# Fitting a helical minibinder to an HD-GYP domain protein

The target was an HD-GYP domain-containing protein from Pseudomonadota, possibly a single domain of it: MQGVAPLIRAHHERWDGQGFPDGLRGTAIPLGARILAVADAYEDLRNGRIDGQALSPLDARRAVLAGRGSLFDPGVVDAFASLFSTAPPKP

The starting design was a 93-residue minibinder: MDDEEEKIKKENKEIIAIAEAYLKKAKKAKKNKDEEAYDRSVTTLKILLAYVFEENPDDEIVIQLLSMFDDAGDIDEDLYEFIKEIKEKLKKR

Modelled complex:
């Protein structure tokens, strides 16, 4: 239980250091937080949690990819992208 | 050198903690029919496995992660198929 709490704290940090609460940059952000950031962004977009409008799986995926290197760890984004590379996204 | 080793060990602890937490979350979400929580948990687990396989230099952590997923049982068909893919790739490297 306590093992994930620091990750929840840090998963609003941005890869480029413009996030919060501590302004961590790059690999100073715990790996778990970097992974959660991508997963949460994708699912929040798909479920309309950002602005009330749910995006299609394709549009949500594209939005996450657009944050590569700014919002999100490039390696984590690439891992995320690999989940879709063998089949077209489902509507 | 000790700093690099310490960082890897810290990351491995994080990896295991995430896997444990999100396997439990996925099972709970499936039991409760909470589709959003289920999808979020499965997405997190798939990204974790993909990232660790590609980026982590320690094959023992990938093997441990796969064992944890096997012990959790059949949570999701897409995750199960992805696990099989990783197992095959791991044997070849």
């Amino acid at each position: 239980m306590q093992g994930v709490a620091p990750l929840i704290r840090a998963h609003h940090e941005r890869w480029d250091g413009q996030g919060f609460p501590d302004g961590l940059r790059g690999t100073a952000i715990p790996l778990g937080a970097r992974i959660l950031a991508v997963a949460d962004a994708y699912e929040d977009l798909r479920n309309g949690r950002i602005d009330g409008q749910a995006l299609s799986p394709l549009d949500a995926r594209r939005a996450v990819l657009a944050g590569r290197g700014s919002l999100f760890d490039p390696g984590v984004v690439d891992a995320f992208a690999s989940l879709f590379s063998t089949a077209p996204p489902k509507p | 050198m000790d700093d690099e080793e310490e960082k890897i060990k810290k990351e491995n602890k994080e990896i295991i903690a995430i896997a444990e937490a999100y396997l439990k979350k996925a099972k709970k979400a499936k039991k409760n029919k909470d589709e959003e929580a289920y999808d979020r948990s499965v997405t997190t687990l798939k990204i974790l496995l993909a990232y660790v396989f590609e980026e982590n230099p320690d094959d023992e952590i990938v093997i441990q992660l796969l064992s944890m997923f096997d012990d959790a049982g059949d949570i999701d068909e897409d995750l199960y198929e992805f696990i099989k893919e990783i197992k095959e790739k791991l044997k070849k490297r």

The site was mostly helical. Target L31, I35, V38, A39, V76, A79, F80 and L83 formed a hydrophobic surface, bordered by a polar edge of D40, E43, D44, R46, N47 and R49. The binder's second helix laid I47, A50 and Y51 on the hydrophobic part and presented E36, D39, R40 and T43 to the edge, while its first helix ran past target L7, L31 and L36. All structures here were modelled, and every gain, loss or tie was estimated by computation rather than measured.

## The first helix and the charged edge

The first variant combined E11→P, E14→Q, R40→M and E55→D, and scored below the starting sequence, which remained the working design. Binder E11 had touched target L31 and paired with R34; proline did neither, and it suits helices poorly. Binder M40 still lay against the target but could not reproduce arginine's salt bridges to D40 and D44. Binder Q14 lost the backbone hydrogen bonds that E14 had made, while position 55 was peripheral. The missing charge pairs were plausible causes, though none was isolated.

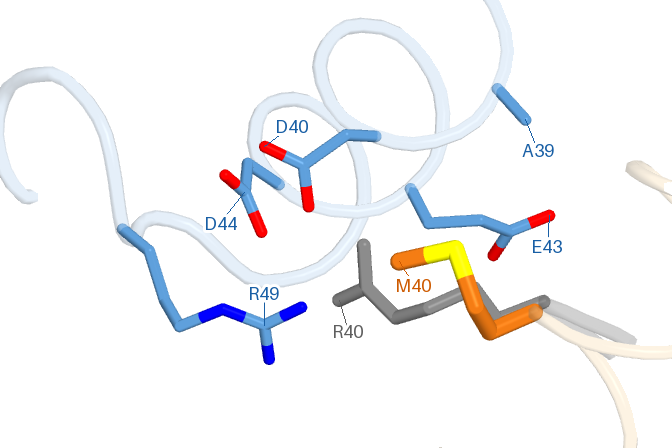
R40→M near target D40, E43 and D44, with the old side chain gray, the new one orange and target residues blue. In every panel, a dashed line is a polar contact in that particular model; the description keeps to bonds found in a majority of the models.

With E14→Q and K33→R, predicted affinity was essentially unchanged, and neither change was kept. This time binder Q14 matched glutamate, resting on target L7 and P30 and hydrogen bonding to the backbone of L31 and G32. That suggested the position needed a polar group more than a charge. Binder residue 33, in a loop, made no lasting contact either way.

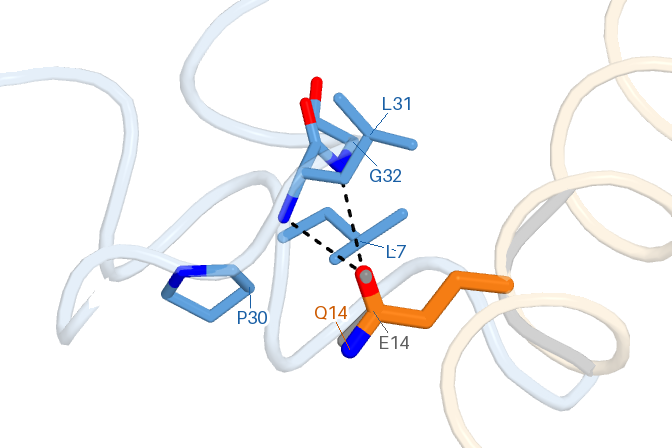
E14→Q beside target L7, P30, L31 and G32.

## Along the second helix and its neighbours

E36→T, R40→L, K46→G and Y51→V together scored far below the working design. The binder lost its salt bridges from E36 to target R49 and from R40 to target D40 and D44. Glycine, which tends to loosen helices, left little contact with target L83, although binder V51 still found hydrophobic partners. The whole binder shifted, and its E14 let go of the target backbone, so the damage extended beyond the changed residues.

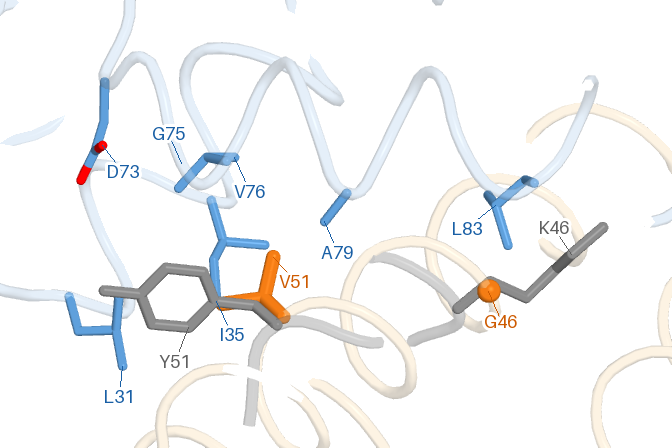
Y51→V and K46→G with target L31, I35, V76, A79 and L83.

For E11→H, A17→G, I47→H and A50→I, predicted affinity was much lower. The binder could not be placed reliably, so there were no new contacts to interpret. Its I47 had sat among target I35, V38, A39 and F80, where a polar histidine ring would be expected to fit badly. Replacing the salt-bridging E11 or putting glycine into the first helix could also have contributed.

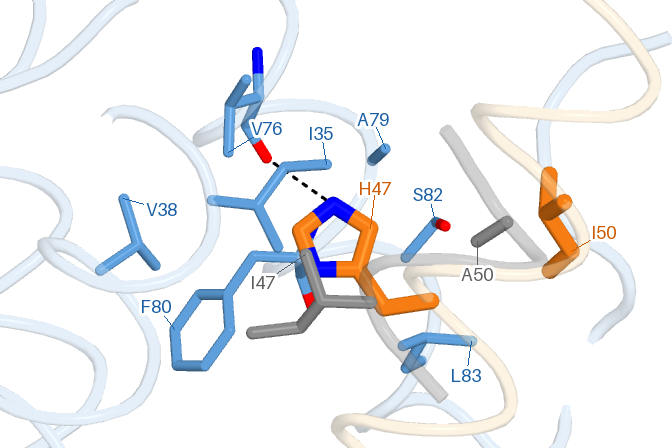
I47→H and A50→I with target I35, V38, A79 and F80.

The variant carrying I15→T, Y22→F, R40→S and E85→Q scored below the working design. Binder S40 hydrogen bonded to target D40, but arginine's salt bridges were gone, and T15 only grazed target L31 where isoleucine had packed against it. Binder F22 kept target L36 and added V4, while residue 85 stayed marginal. The smaller, uncharged polar residues at 15 and 40 seemed the likelier liabilities.

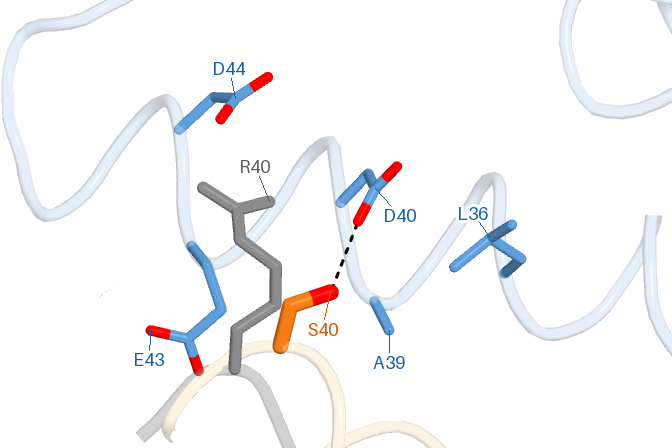
R40→S facing target D40, E43 and D44.

Predicted affinity was far lower with E14→D, K46→E, L48→K and F82→Y. Aspartate, one methylene shorter than glutamate, no longer reached the backbone of target L31 and G32. Binder K48 still touched target I35, but brought a charge to a hydrophobic spot, and both E46 and Y82 stayed on target L83. The lost hydrogen bonds, the cost of partly burying lysine, or both could account for the drop.

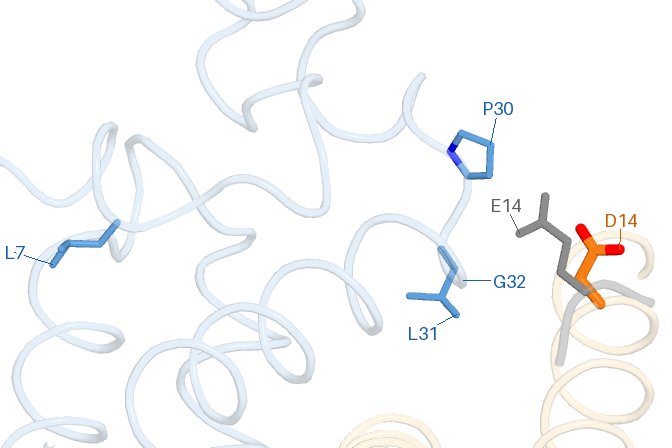
E14→D with target L7, P30, L31 and G32.

## The hydrophobic centre

E11→M, I47→R, L48→Q and Y51→L gave a variant that scored far below the working design. No trustworthy arrangement of the complex emerged. Binder I47 and L48 had both contacted target I35, and Y51 had covered target L31, G75 and V76. Arginine and glutamine are costly to pull out of water, which made their placement in this nonpolar patch a reasonable suspect.

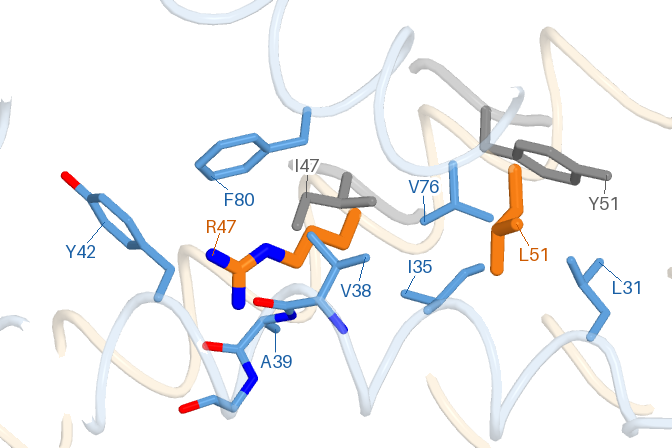
I47→R and Y51→L, laid onto the earlier design's pose, with target L31, I35, V38, V76 and F80.

A50→V with E85→S scored level with the working design and was not adopted. Valine rested on target A79 just as alanine had, gaining no new partner from its extra bulk. Serine gave up only a glancing contact with target T86, so the interface was much as before.

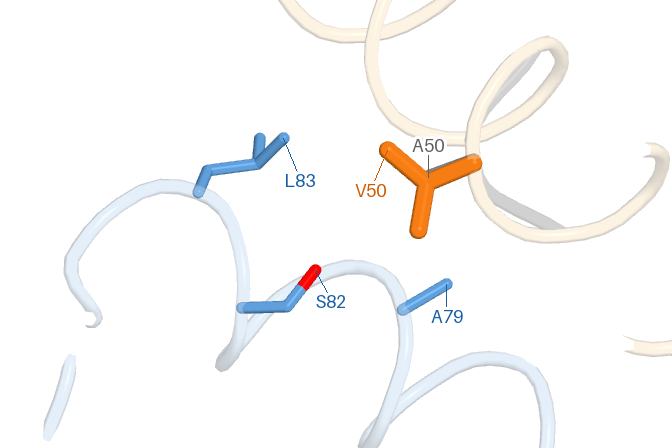
A50→V near target A79, S82 and L83.

After E36→D, D39→L, I47→L and E55→D, predicted affinity was about the same, and the working design stood. Binder L47 retained target I35, V38, A39 and F80 and also reached V76 and A79, although its neighbours L48 and A50 lost their packing. Binder D36 preserved the salt bridge to target R49, while L39 gave up the one to R46, and D55 stayed off the target. Leucine appeared acceptable at the centre and the R46 pairing dispensable, unless gains and losses had cancelled.

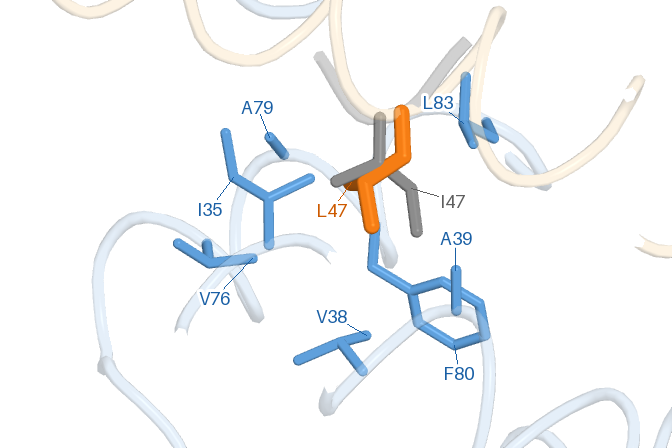
I47→L among target I35, V38, A39, V76, A79 and F80.

The combination of E11→Y, I15→V, T43→I and I47→F had much lower predicted affinity. The first helix lost its salt bridge to target R34, and V15 scarcely reached target L31. On the second, I43 could not hydrogen bond to target E43, and F47 no longer contacted target I35. Each change removed something, suggesting that hydrophobic character alone could not replace shape and polar pairing.

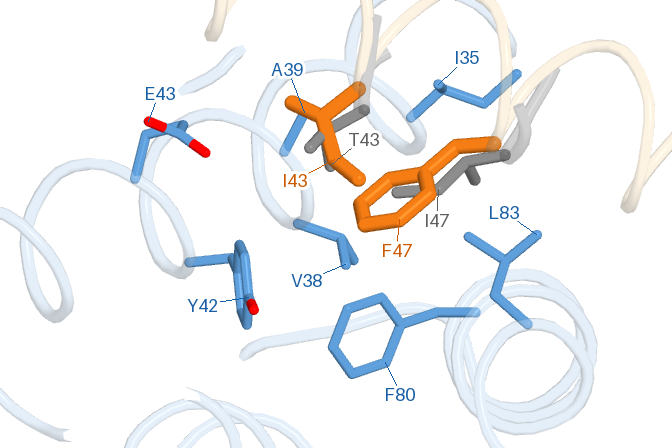
I47→F and T43→I with target I35, V38, A39, E43 and F80.

## Around the rim

Y22→E and E81→D made no appreciable difference to predicted affinity and were left behind. Binder Y22 had leaned on target L36, which glutamate only brushed, and residue 81 had no persistent contact in either form. The tyrosine's packing apparently contributed little.

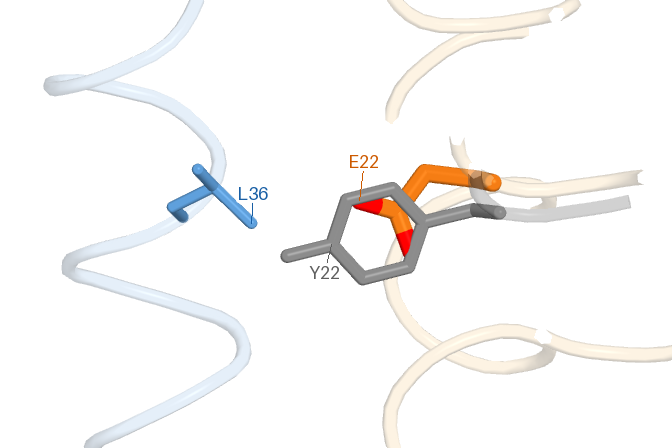
Y22→E next to target L36.

With T43→Y and F82→V, the variant scored below the working design. Binder T43 had fitted against target A39 and hydrogen bonded to E43. The much larger tyrosine lay on target Y42 and F80 instead, and binder D39 lost its pairing with target R46. Since V82 still contacted target L83, the loss of threonine's compact fit was the more visible explanation, though the two changes were not separated.

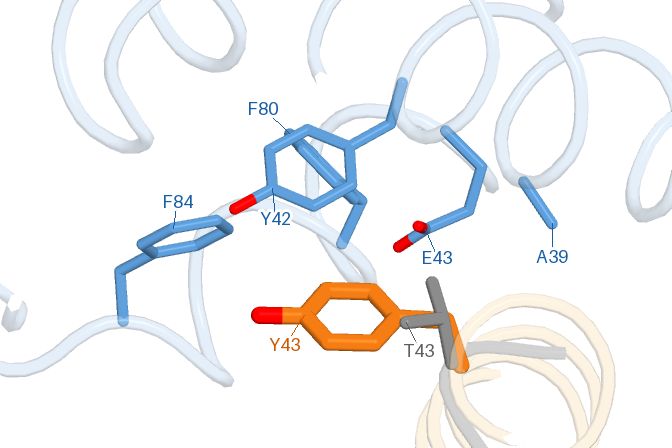
T43→Y with target A39, Y42, E43 and F80.

Pairing E14→Q with D39→Q left predicted affinity roughly where it was, so the working design stayed. Binder Q14 held the hydrogen bonds to the backbone of target L31 and G32, whereas Q39 lost the salt bridge to target R46. Binder D39 had also sat close to the like-charged target E43, so neutralising it may have removed a repulsion along with an attraction.

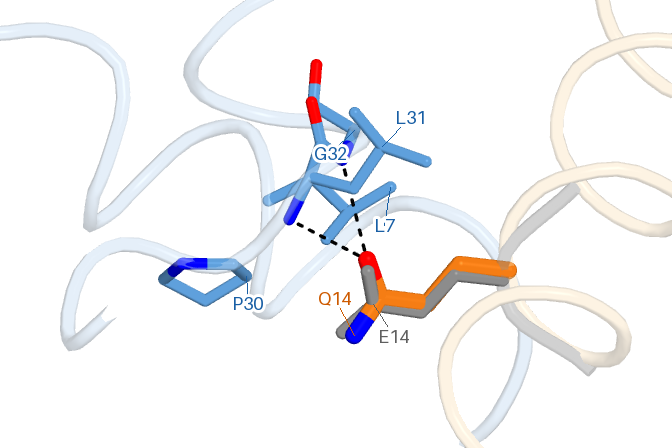
E14→Q alongside target L7, P30, L31 and G32.

## Across the target helix from L31 to R46

L48→A with I75→F scored above the working design and took its place. Alanine made only slight contact with target I35, where leucine had packed, and binder residue 75, in a loop, had no stable contact before or after. The contacts did not explain the gain. Better packing within the binder was possible, but neither change could be credited alone.

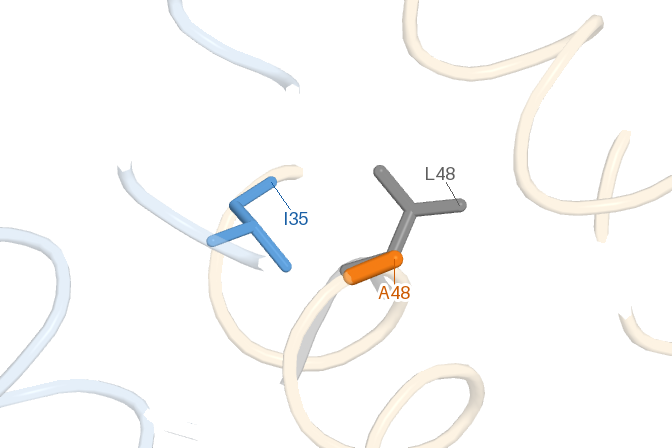
L48→A beside target I35.

On that background, E14→K, D39→K, R40→N and K46→L produced far lower predicted affinity. Binder K14 lost hold of the target, and N40 merely skimmed the surface where arginine had formed salt bridges. Binder K39 gained no salt bridge to target E43, while L46 remained on target L83. The binder also moved on the site, consistent with losing polar anchors on both helices at once.

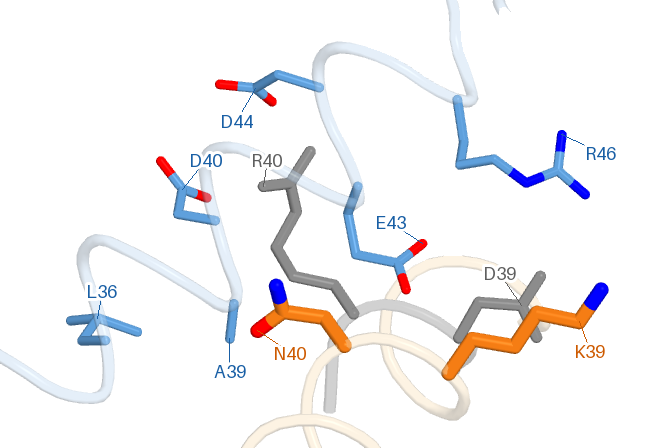
R40→N and D39→K near target D40, E43, D44 and R46.

Predicted affinity was higher with D2→S, I15→L, I18→L and L79→M, and all were carried into the working design. Binder L15 stayed on target L31, while L18 kept target L7 and exchanged G32 for L36. Binder E36 also ceased to sit close to the like-charged target D44. Leucine favours helices more than isoleucine does and may have fitted this surface better, although indirect effects from binder residues 2 and 79, neither in steady contact, could not be excluded.

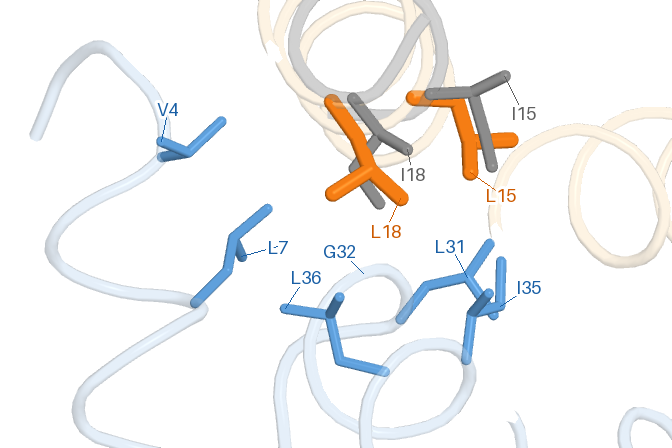
I18→L and I15→L with target L7, L31, G32 and L36.

A variant with E36→K, I47→E, A48→K and Y51→K scored far below this working design. Its position on the target was too uncertain to read. Binder E36 had paired with target R49, which lysine would be expected to repel, and the other changes placed charges opposite the hydrophobic surface around target I35, V76 and F80. Together they probably removed the chemical match between the two faces.

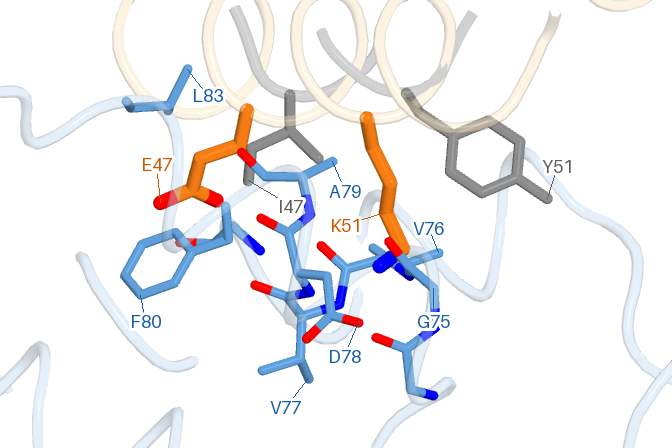
Y51→K and I47→E, laid onto the earlier design's pose, with target A39, G75, V76, A79 and F80.

## The interface as a whole

The best design carried D2→S, I15→L, I18→L, L48→A, I75→F and L79→M. It scored above the start, with a confidently predicted interface, and had this sequence: MSDEEEKIKKENKELIALAEAYLKKAKKAKKNKDEEAYDRSVTTLKIALAYVFEENPDDEIVIQLLSMFDDAGDFDEDMYEFIKEIKEKLKKR

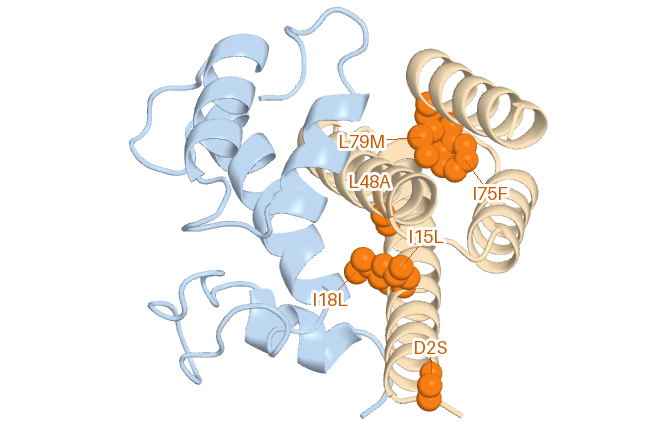
The whole final complex, with the target pale blue, the binder pale orange and side chains that differ from the start as orange spheres.

The predictions favoured a nonpolar centre held between well-placed polar contacts. At binder position 47, that meant isoleucine or leucine against target I35, V38, A39 and F80, accompanied by Y51 over target L31 and V76 and a small residue, alanine or valine, at 50. The best design also had leucines at 15 and 18 and alanine at 48, though these arrived with other changes and their individual value remained uncertain.

Around that centre, the favoured binders kept R40 opposite target D40 and D44, E11 opposite target R34, an acid at 36 for target R49, and a compact, hydrogen-bonding T43 beside target E43. Position 14 accepted glutamate or glutamine, both long enough to hydrogen bond to the target backbone at L31. Binder positions 22 and 39 appeared more forgiving.

Judging from variants with several changes each, the predictions argued against charged or polar residues at binder 47 and 48, aromatic rings at 43 or 47, aspartate or lysine at 14, and giving up Y51 or the salt bridges of E11 and R40.